Editing a minibinder against a Paenibacillus protein tyrosine phosphatase

Target, a protein tyrosine phosphatase from Paenibacillus: MTIGRKDTLITSRSAAQQRMVPMQGVSNCRDLGGYTGKDGRLVKWGMLYRSAELSELSEQDIKQLHAIGIRTICDLRDRDEISAMPTPALSAVTNINIPLIPADNGPVVRQAYDLGDTNKRAHLDRFGPPDQLLVHLNQAMIQSTQALQAIFKLLLQDHSTPFLFHCTAGKDRTGLIAALILMALGVSKETIMQDYLLTNQYLDTAKIAAKSRSTMQAQADVPEEIMQDIMKAVMEARPEYLNAALDQMLEQYEDIEHYLTQAIGLSAEEIVKLQNKLLS

Starting minibinder: MAYAIKGLKSLLEDFKDDPDVTEKDKKALFQLVVELFKLIIFSGYEPDDDEKEAIAEILRALTDILRKKSK

Co-folded model of the target and the binder:
């Protein structure tokens, strides 16, 4: 175990024990460390975090974030989401809002629900498999190159880490950002997908269902199991969502390095700086 | 959004009273409600009081439909 400098050799515990960040008022919170990246180097623990929204941070949660030493919170939500669920002010933490979903997402949203037909069965048949919204939103997010550049530039700033990024559920916007950062660090697509799907273990669907019932005037006598089934389906991370974005990126740019340089506008030196910052 | 909520309510009410509802119909209607919830949650839309009542009626109709014996 021992070498010339004892504090430079750290025997890690189980990855599952280090990854989950237990929080009282925050869902889906985890450390992205420990994944194998470029040249076999590991993503550093304690540097990159992802989570759901932070509006219900408890006193213990705030102590946890300060103990971790979080320096930067990157909030990927739009203005209305922040107004509805504001993050409390945290001393010594820089909170920056960089909305990831394009301001003009109206066409994608409107296509889902034009129900003006008089023939109910023809209407149902016309919709086909209904799971296209999140596929299209992921594809749209890969095109938000100004926001993505801002996120990577923020991550590259001196003293920006430990860096926490989040959206509302910590699933789609957050999952894409996690995937792009990990790909820039040379983490395999298979490992990235495994991390993406951990959302399905970390989201508390019973709590989300209860919150949605309160928000949506849940005075209907709806069985709790049906509400939980709906919310599980709403919140489920599926490989086709993330793959829709990554496949489009790879088709257009061939690899992550070309995407970062040609679409996002990072220099090769900035990519190496990011790797040296976040790989051990 | 108001238009989508009203349309889905009307559709579910039509199927609520339909004696010929199939398992395919139930799956499609369930998924339409899921897509409405995705739309509301991920766009940050805040339903007004009339829309909240319409959503409650959508959920009640879906519950009744899912509990029907299929043909």
């Amino acid at each position: 175990m021992t070498i010339g400098r004892k504090d430079t050799l750290i025997t890690s515990r189980s990855a599952a024990q280090q990854r989950m960040v237990p929080m009282q008022g925050v869902s889906n919170c985890r450390d992205l460390g420990g994944y194998t990246g470029k040249d076999g180097r590991l993503v550093k623990w304690g540097m990159l975090y992802r989570s759901a929204e932070l509006s219900e941070l408890s006193e213990q949660d705030i102590k946890q974030l300060h103990a971790i030493g979080i320096r930067t919170i990157c909030d990927l939500r739009d203005r209305d989401e922040i107004s509805a669920m504001p993050t409390p002010a945290l001393s010594a933490v820089t909170n920056i809002n960089i909305p990831l979903i394009p301001a003009d997402n109206g066409p994608v949203v409107r296509q889902a629900y034009d129900l003006g037909d008089t023939n109910k069965r023809a209407h149902l048949d016309r919709f086909g498999p209904p799971d296209q919204l999140l596929v299209h939103l992921n594809q749209a997010m890969i095109q938000s190159t100004q926001a993505l550049q801002a996120i990577f530039k923020l991550l590259l700033q001196d003293h920006s880490t430990p860096f926490l990024f989040h959206c509302t559920a910590g699933k789609d916007r957050t999952g894409l950002i996690a995937a792009l950062i990990l790909m820039a660090l040379g983490v395999s697509k298979e490992t990235i997908m495994q991390d993406y799907l951990l959302t399905n273990q970390y989201l508390d669907t019973a709590k989300i269902a209860a919150k949605s019932r309160s928000t949506m005037q849940a005075q209907a006598d709806v069985p709790e199991e049906i509400m939980q089934d709906i919310m599980k389906a709403v919140m489920e991370a599926r490989p086709e969502y993330l793959n829709a974005a990554l496949d489009q990126m790879l088709e257009q740019y061939e690899d992550i390095e070309h995407y970062l340089t040609q679409a996002i506008g990072l220099s090769a030196e900035e990519i190496v700086k990011l790797q040296n910052k976040l790989l051990s | 959004m108001a238009y989508a909520i009203k349309g889905l309510k009307s559709l579910l009410e039509d199927f609520k009273d339909d004696p010929d509802v199939t398992e395919k119909d139930k799956k499609a209607l369930f998924q339409l409600v899921v897509e409405l919830f995705k739309l509301i949650i991920f766009s940050g839309y805040e339903p007004d009081d009339d829309e909240k009542e319409a959503i409650a009626e959508i959920l009640r109709a879906l519950t009744d439909i899912l509990r029907k014996k299929s043909k």

All structures and binding effects described here were predicted by computer, not measured.

The first variant changed binder Asp25 to Gln, Glu35 to Tyr and Leu36 to Ile, and was predicted to bind about as tightly as the starting design, which remained the parent sequence. Tyr35 lay against target Leu134, replacing an acid that had sat near target Asp131. Gln25 traded a salt bridge with target Arg121 for contact with target Leu124, and Ile36 lost a backbone hydrogen bond to target Tyr113. Gains and losses may have cancelled.

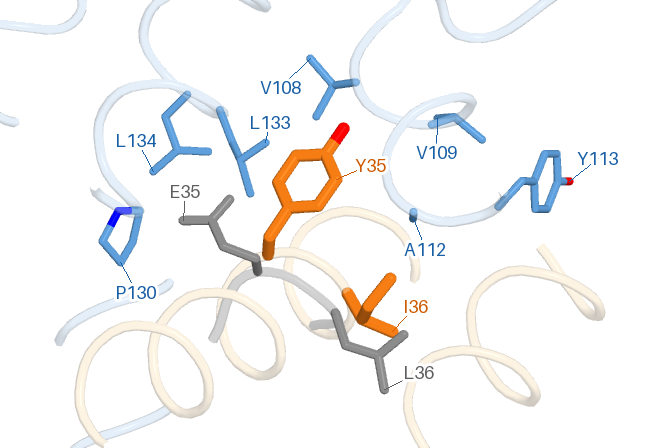
Glu35 to Tyr and Leu36 to Ile near target Tyr113, Pro130 and Leu134, with old side chains gray, new ones orange and target residues blue. Each close-up shows one of several predicted models, with close polar atoms joined by dashes; the text counts only contacts that most of the models share.

Glu35 to Asn, Lys52 to Ser and Arg67 to Leu left predicted stability essentially unchanged, and the parent sequence was kept. Asn35 moved from target Pro130 to Leu133, while binder positions 52 and 67 had only marginal contacts to lose. Removing the like charge beside target Asp131 again brought no net gain.

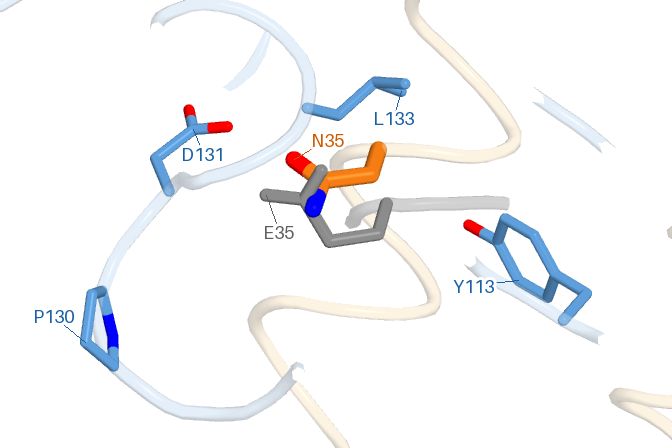
Glu35 to Asn beside target Pro130, Asp131 and Leu133.

Combining Gly7 to Phe, Leu8 to Val and Phe37 to Asp was predicted to destabilize the complex severely, leaving no reliable binding geometry. Binder positions 7 and 8 had only grazed target Leu115, but Phe37 had nestled among target Met216, Met227 and Ile230. Burying a carboxylate in that oily patch was a plausible cause.

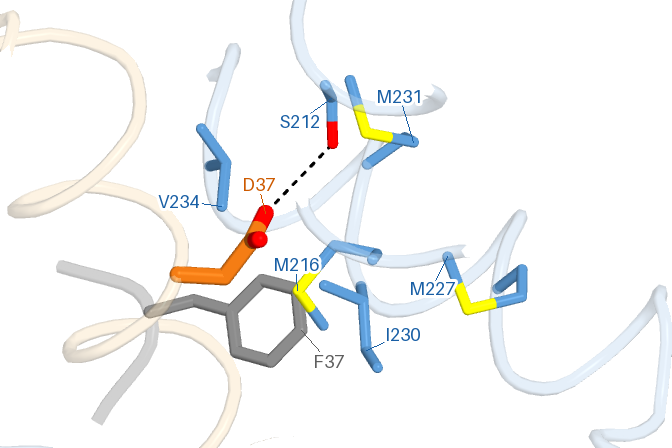
Phe37 to Asp among target Met216, Met227 and Ile230.

A variant with Ala4 to Trp, Val34 to Gly and Ala56 to Gln was predicted to bind far more weakly, and could not be placed with confidence. Glycine removed the side chain that had met target Ile230, Ala233 and Val234, and it also tends to loosen helices. The larger residues at positions 4 and 56 may have crowded target Tyr113 and Ala220, respectively.

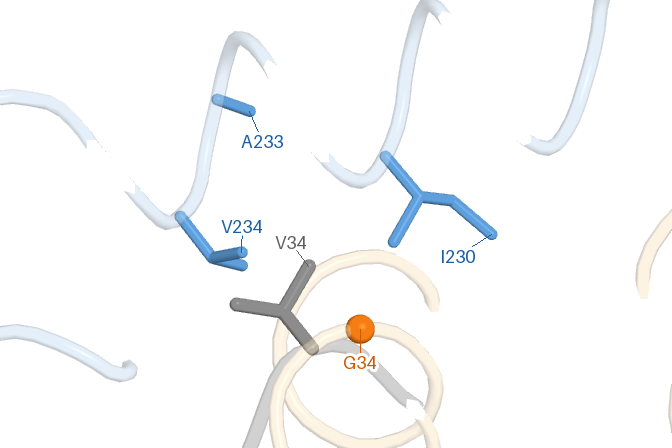
Val34 to Gly opposite target Ile230, Ala233 and Val234.

Ala4 to Glu, Ala28 to Tyr and Glu35 to Leu were together predicted to stabilize the complex, and this variant became the parent sequence. Where Ala28 had reached only target Leu124, Tyr28 also covered target Gly128, Pro129 and Pro130 and hydrogen-bonded to the Gly128 backbone. Leu35 settled against target Tyr113, Leu133 and Leu134, a nonpolar setting suited to leucine, and Glu4 stayed against target Tyr113. The added packing apparently outweighed binder Lys38's lost polar links to target Asp131 and Tyr241, though no edit could be credited alone.

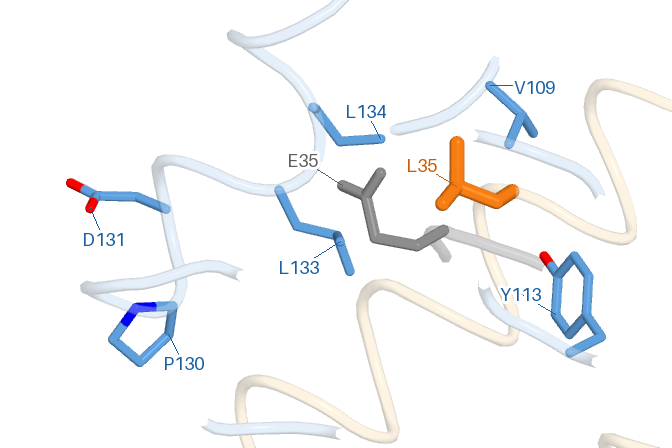
Glu35 to Leu among target Tyr113, Asp131, Leu133 and Leu134.

With Asp25 to Asn, Leu36 to Ala and Leu59 to Val, the binder was predicted to bind much more weakly than the new parent sequence, and its placement became uncertain. Asn25 could not keep the salt bridge to target Arg121, although glutamine had been tolerated there. Shortening Leu36 beside target Tyr113, or Leu59 against target Val222 and Met227, may have mattered more.

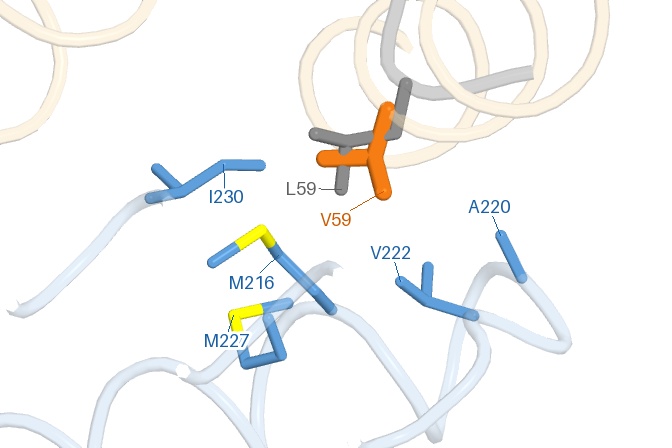
Leu59 to Val near target Val222 and Met227.

Leu11 to Ile, Leu35 to Phe and Ser43 to Asn were predicted to destabilize the complex greatly, and no dependable arrangement emerged. Leu11 had rested against target Leu115 and Lys120, and Ser43 had only brushed target Ala84 and Met85. Phenylalanine may have fitted poorly among target Tyr113, Leu133 and Leu134, but tyrosine had been accommodated at position 35 in the starting design, so bulk alone was an incomplete explanation.

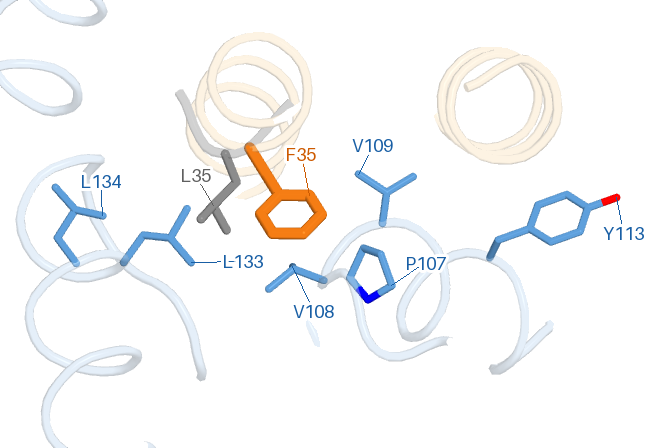
Leu35 to Phe among target Tyr113, Leu133 and Leu134.

The variant carrying Phe15 to Glu, Thr63 to Met and Arg67 to Val was predicted to bind far more weakly, in a different orientation. Met63 kept threonine's contacts with target Pro223 and Ile226 and added Val222, while Val67 lost a faint contact with target Pro223. Glu15 gave up the ring that had lain across target Lys120, Arg121 and Leu124, probably the larger loss.

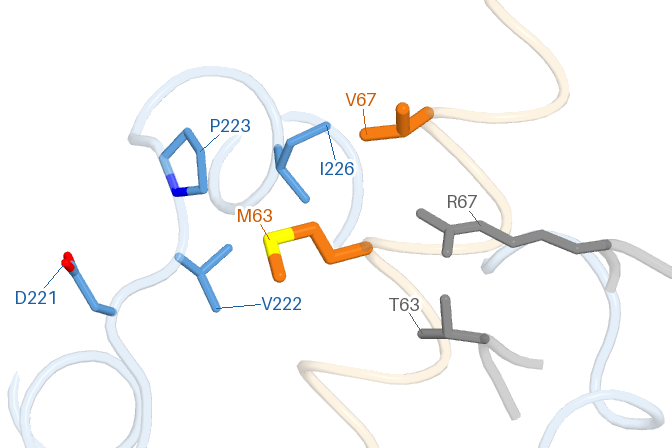
Thr63 to Met and Arg67 to Val near target Val222, Pro223 and Ile226, with the old binder laid onto the new pose.

Glu4 to Ile, Lys38 to Arg and Lys52 to Gln were predicted to destabilize the complex. Ile4 added contact with target Val109. Arg38 kept lysine's salt bridge to target Asp172 and its like-charge approach to target Lys171, while gaining contact with target Leu134 and a hydrogen bond to the target Val234 backbone. However, Gln52 left target Thr215, and binder Tyr28 lost its hydrogen bond to target Gly128. Local gains may have been paid for elsewhere.

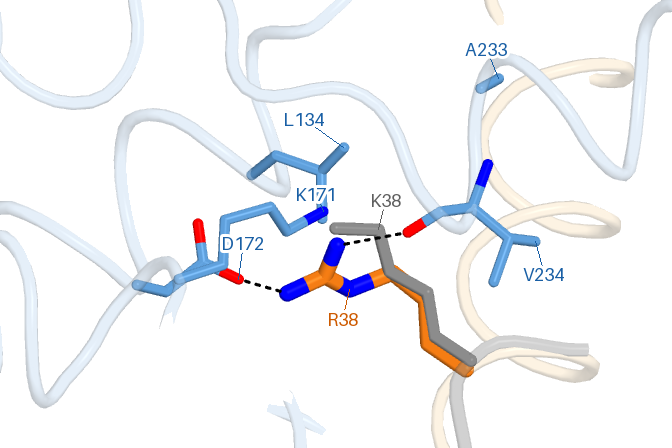
Lys38 to Arg near target Leu134, Lys171, Asp172 and Val234.

A much less stable complex was predicted for Tyr3 to Asp, Lys27 to Thr and Leu59 to Ala. Asp3 lost a slight contact with target Tyr113, and Thr27 no longer reached target Pro130. Ala59 still met target Val222 but not Met227, suggesting, as valine had, that this position needed leucine's reach.

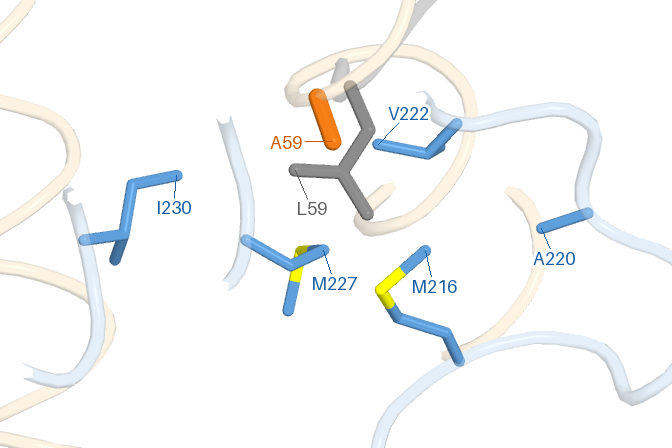
Leu59 to Ala facing target Val222 and Met227.

Changing Leu11 to Ala, Phe42 to Arg and Leu59 to Arg gave a binder predicted to bind far more weakly, with no trustworthy placement. Phe42 had sat against target Thr168, Ala169 and Val234, with a backbone hydrogen bond to Thr168. Arginine there and at position 59 likely forced charge into nonpolar packing, while Ala11 offered less surface to target Leu115.

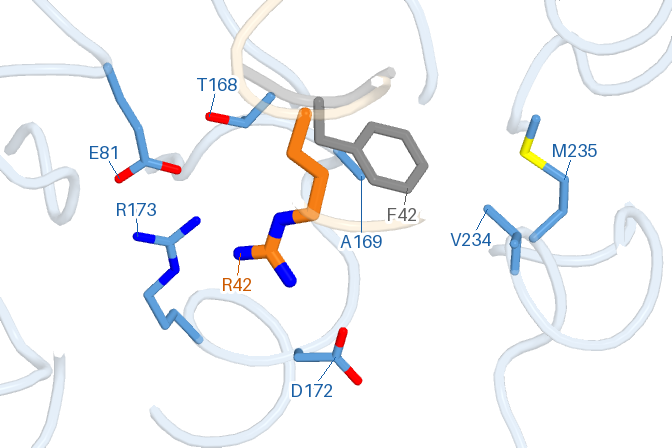
Phe42 to Arg near target Thr168, Ala169 and Val234, with the variant laid onto the earlier design's pose.

Leu36 to Arg, Ile40 to Leu and Leu62 to Val were predicted to destabilize the complex sharply, leaving its geometry unresolved. Ile40 had touched target Met216 and Leu62 had skimmed target Ile230, and both stayed aliphatic. The charge introduced at position 36, beside target Tyr113, seemed the likelier problem, since isoleucine had been tolerated there.

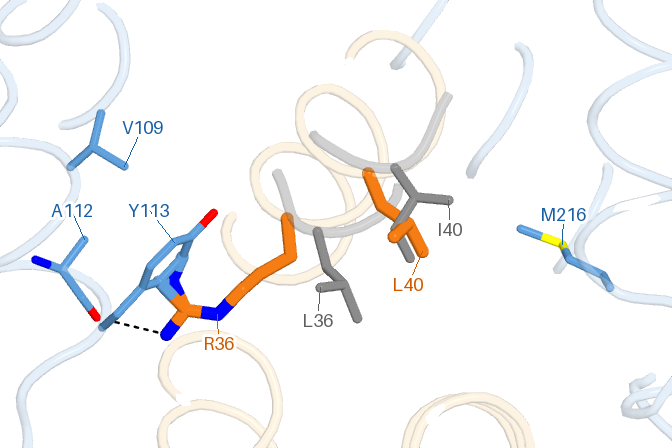
Leu36 to Arg and Ile40 to Leu near target Val109, Tyr113 and Met216.

For Leu36 to Pro, Phe42 to Thr and Lys52 to Arg, the prediction was much weaker binding. Pro36 touched target Tyr113 but lost the backbone hydrogen bond, and proline probably strained the helix. Thr42 exchanged the ring's packing for hydrogen bonds to target Asp172 and Arg173, and Arg52 shifted from target Thr215 to Met216 and Gln217. The new contacts evidently did not compensate.

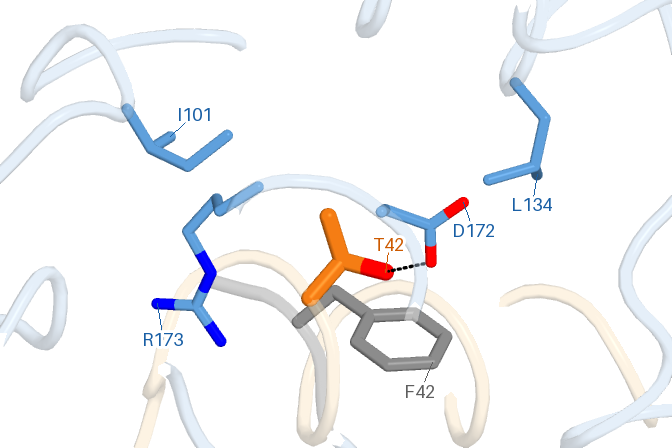
Phe42 to Thr near target Asp172 and Arg173, with the old binder laid onto the new pose.

Lys27 to Arg, Phe30 to Leu and Phe42 to Trp were predicted to make the complex far less stable. Arg27 lost target Pro130, and Leu30 only grazed target Ile230, where phenylalanine had covered both that residue and Asp229. Trp42 left the original site for target Ile101, Leu137, Met141 and Asp172, hinting that position 42 depended on shape as well as hydrophobicity.

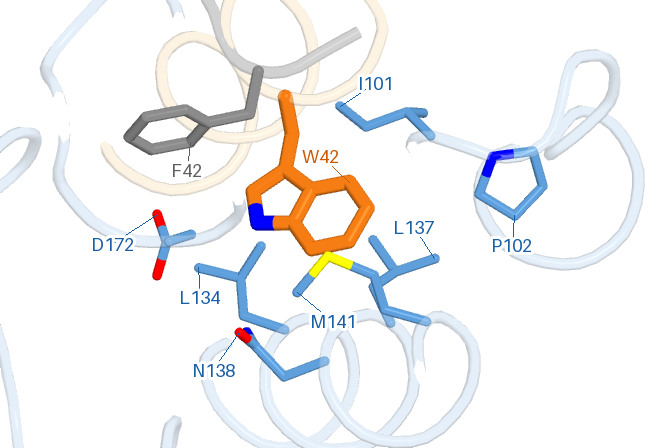
Phe42 to Trp among target Ile101, Leu137, Met141 and Asp172, with the old binder laid onto the new pose.

The variant with Asp20 to Thr, Lys27 to Pro and Arg60 to Gln was predicted to bind more weakly. Thr20 added a hydrogen bond to target Arg121, and position 60 remained marginal near target Asp221. Pro27 kept little contact with target Pro130, and salt bridges from binder Asp18 to target Arg121 and binder Lys24 to target Asp125 disappeared. Proline may have disturbed the start of the second helix.

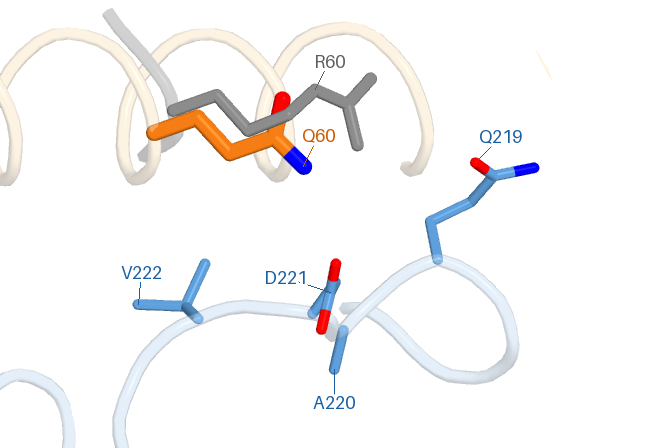
Arg60 to Gln near target Asp221 and Val222.

Asp20 to Gln, Gln31 to Asn and Ala61 to Ile gave a variant predicted to bind more tightly, which replaced the parent sequence. Asn31 kept contact with target Leu133 and Leu134 and added a hydrogen bond to the target Pro130 backbone, perhaps because its shorter amide was better placed. Gln20 retained the backbone hydrogen bond to target Arg121, and position 61 stayed off the interface. Binder Tyr28 gained a hydrogen bond to the target Leu124 backbone, while binder Lys38 lost its salt bridge to target Asp172. The edits' separate contributions remained unknown.

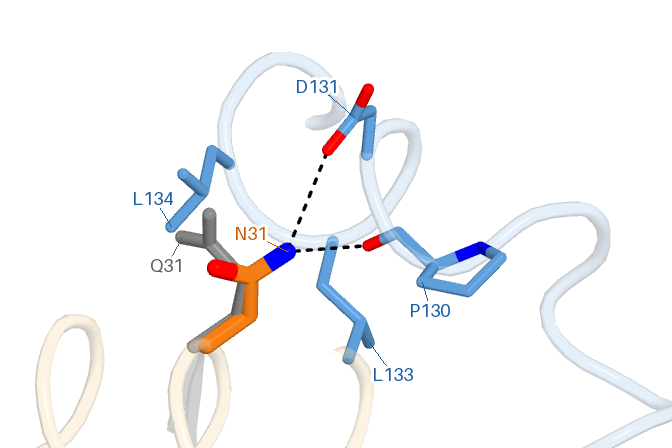
Gln31 to Asn beside target Pro130, Leu133 and Leu134.

This was the best design overall, carrying Ala4 to Glu, Asp20 to Gln, Ala28 to Tyr, Gln31 to Asn, Glu35 to Leu and Ala61 to Ile. It was predicted to bind far more tightly than the starting design, through a confidently modelled interface.

Final minibinder: MAYEIKGLKSLLEDFKDDPQVTEKDKKYLFNLVVLLFKLIIFSGYEPDDDEKEAIAEILRILTDILRKKSK

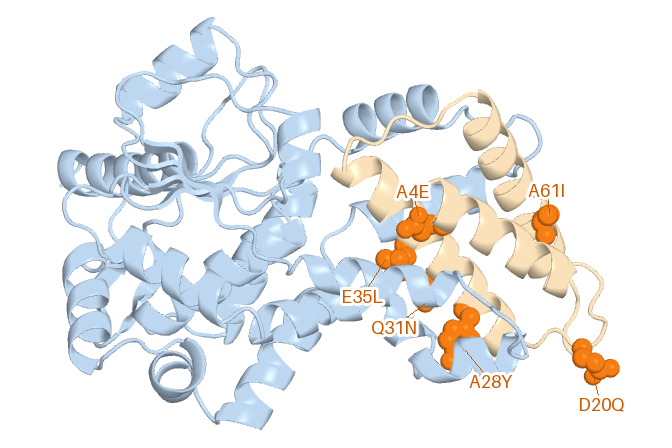
The final complex, with the target pale blue, the binder pale orange and side chains that differ from the start as orange spheres.

Although edits were only tested in groups, the predictions favored a largely nonpolar face on the binder's second helix. Leu32, Leu35 and Leu36 lined target Tyr113, while Phe30, Val34, Phe37 and Ile41 covered the patch around target Met216, Ile230 and Val234. Phenylalanine suited position 42, beside target Thr168 and Ala169. From the flanking helices, Leu11 met target Leu115, Phe15 met target Leu124, and Leu59 met target Val222.

Around the target loop from Leu124 to Pro130, the predictions favored side chains that could both pack and hydrogen-bond to backbone, as Tyr28 and Asn31 did, with Lys27 lying against target Pro130. They also favored complementary charges at the rim: Glu4 with target Arg110, Asp18 and Asp25 with target Arg121, and Lys24 with target Asp125. They disfavored variants that put charge at positions 15, 36, 37, 42 or 59, shrank the nonpolar anchors, enlarged Phe42, or introduced proline or glycine into the second helix.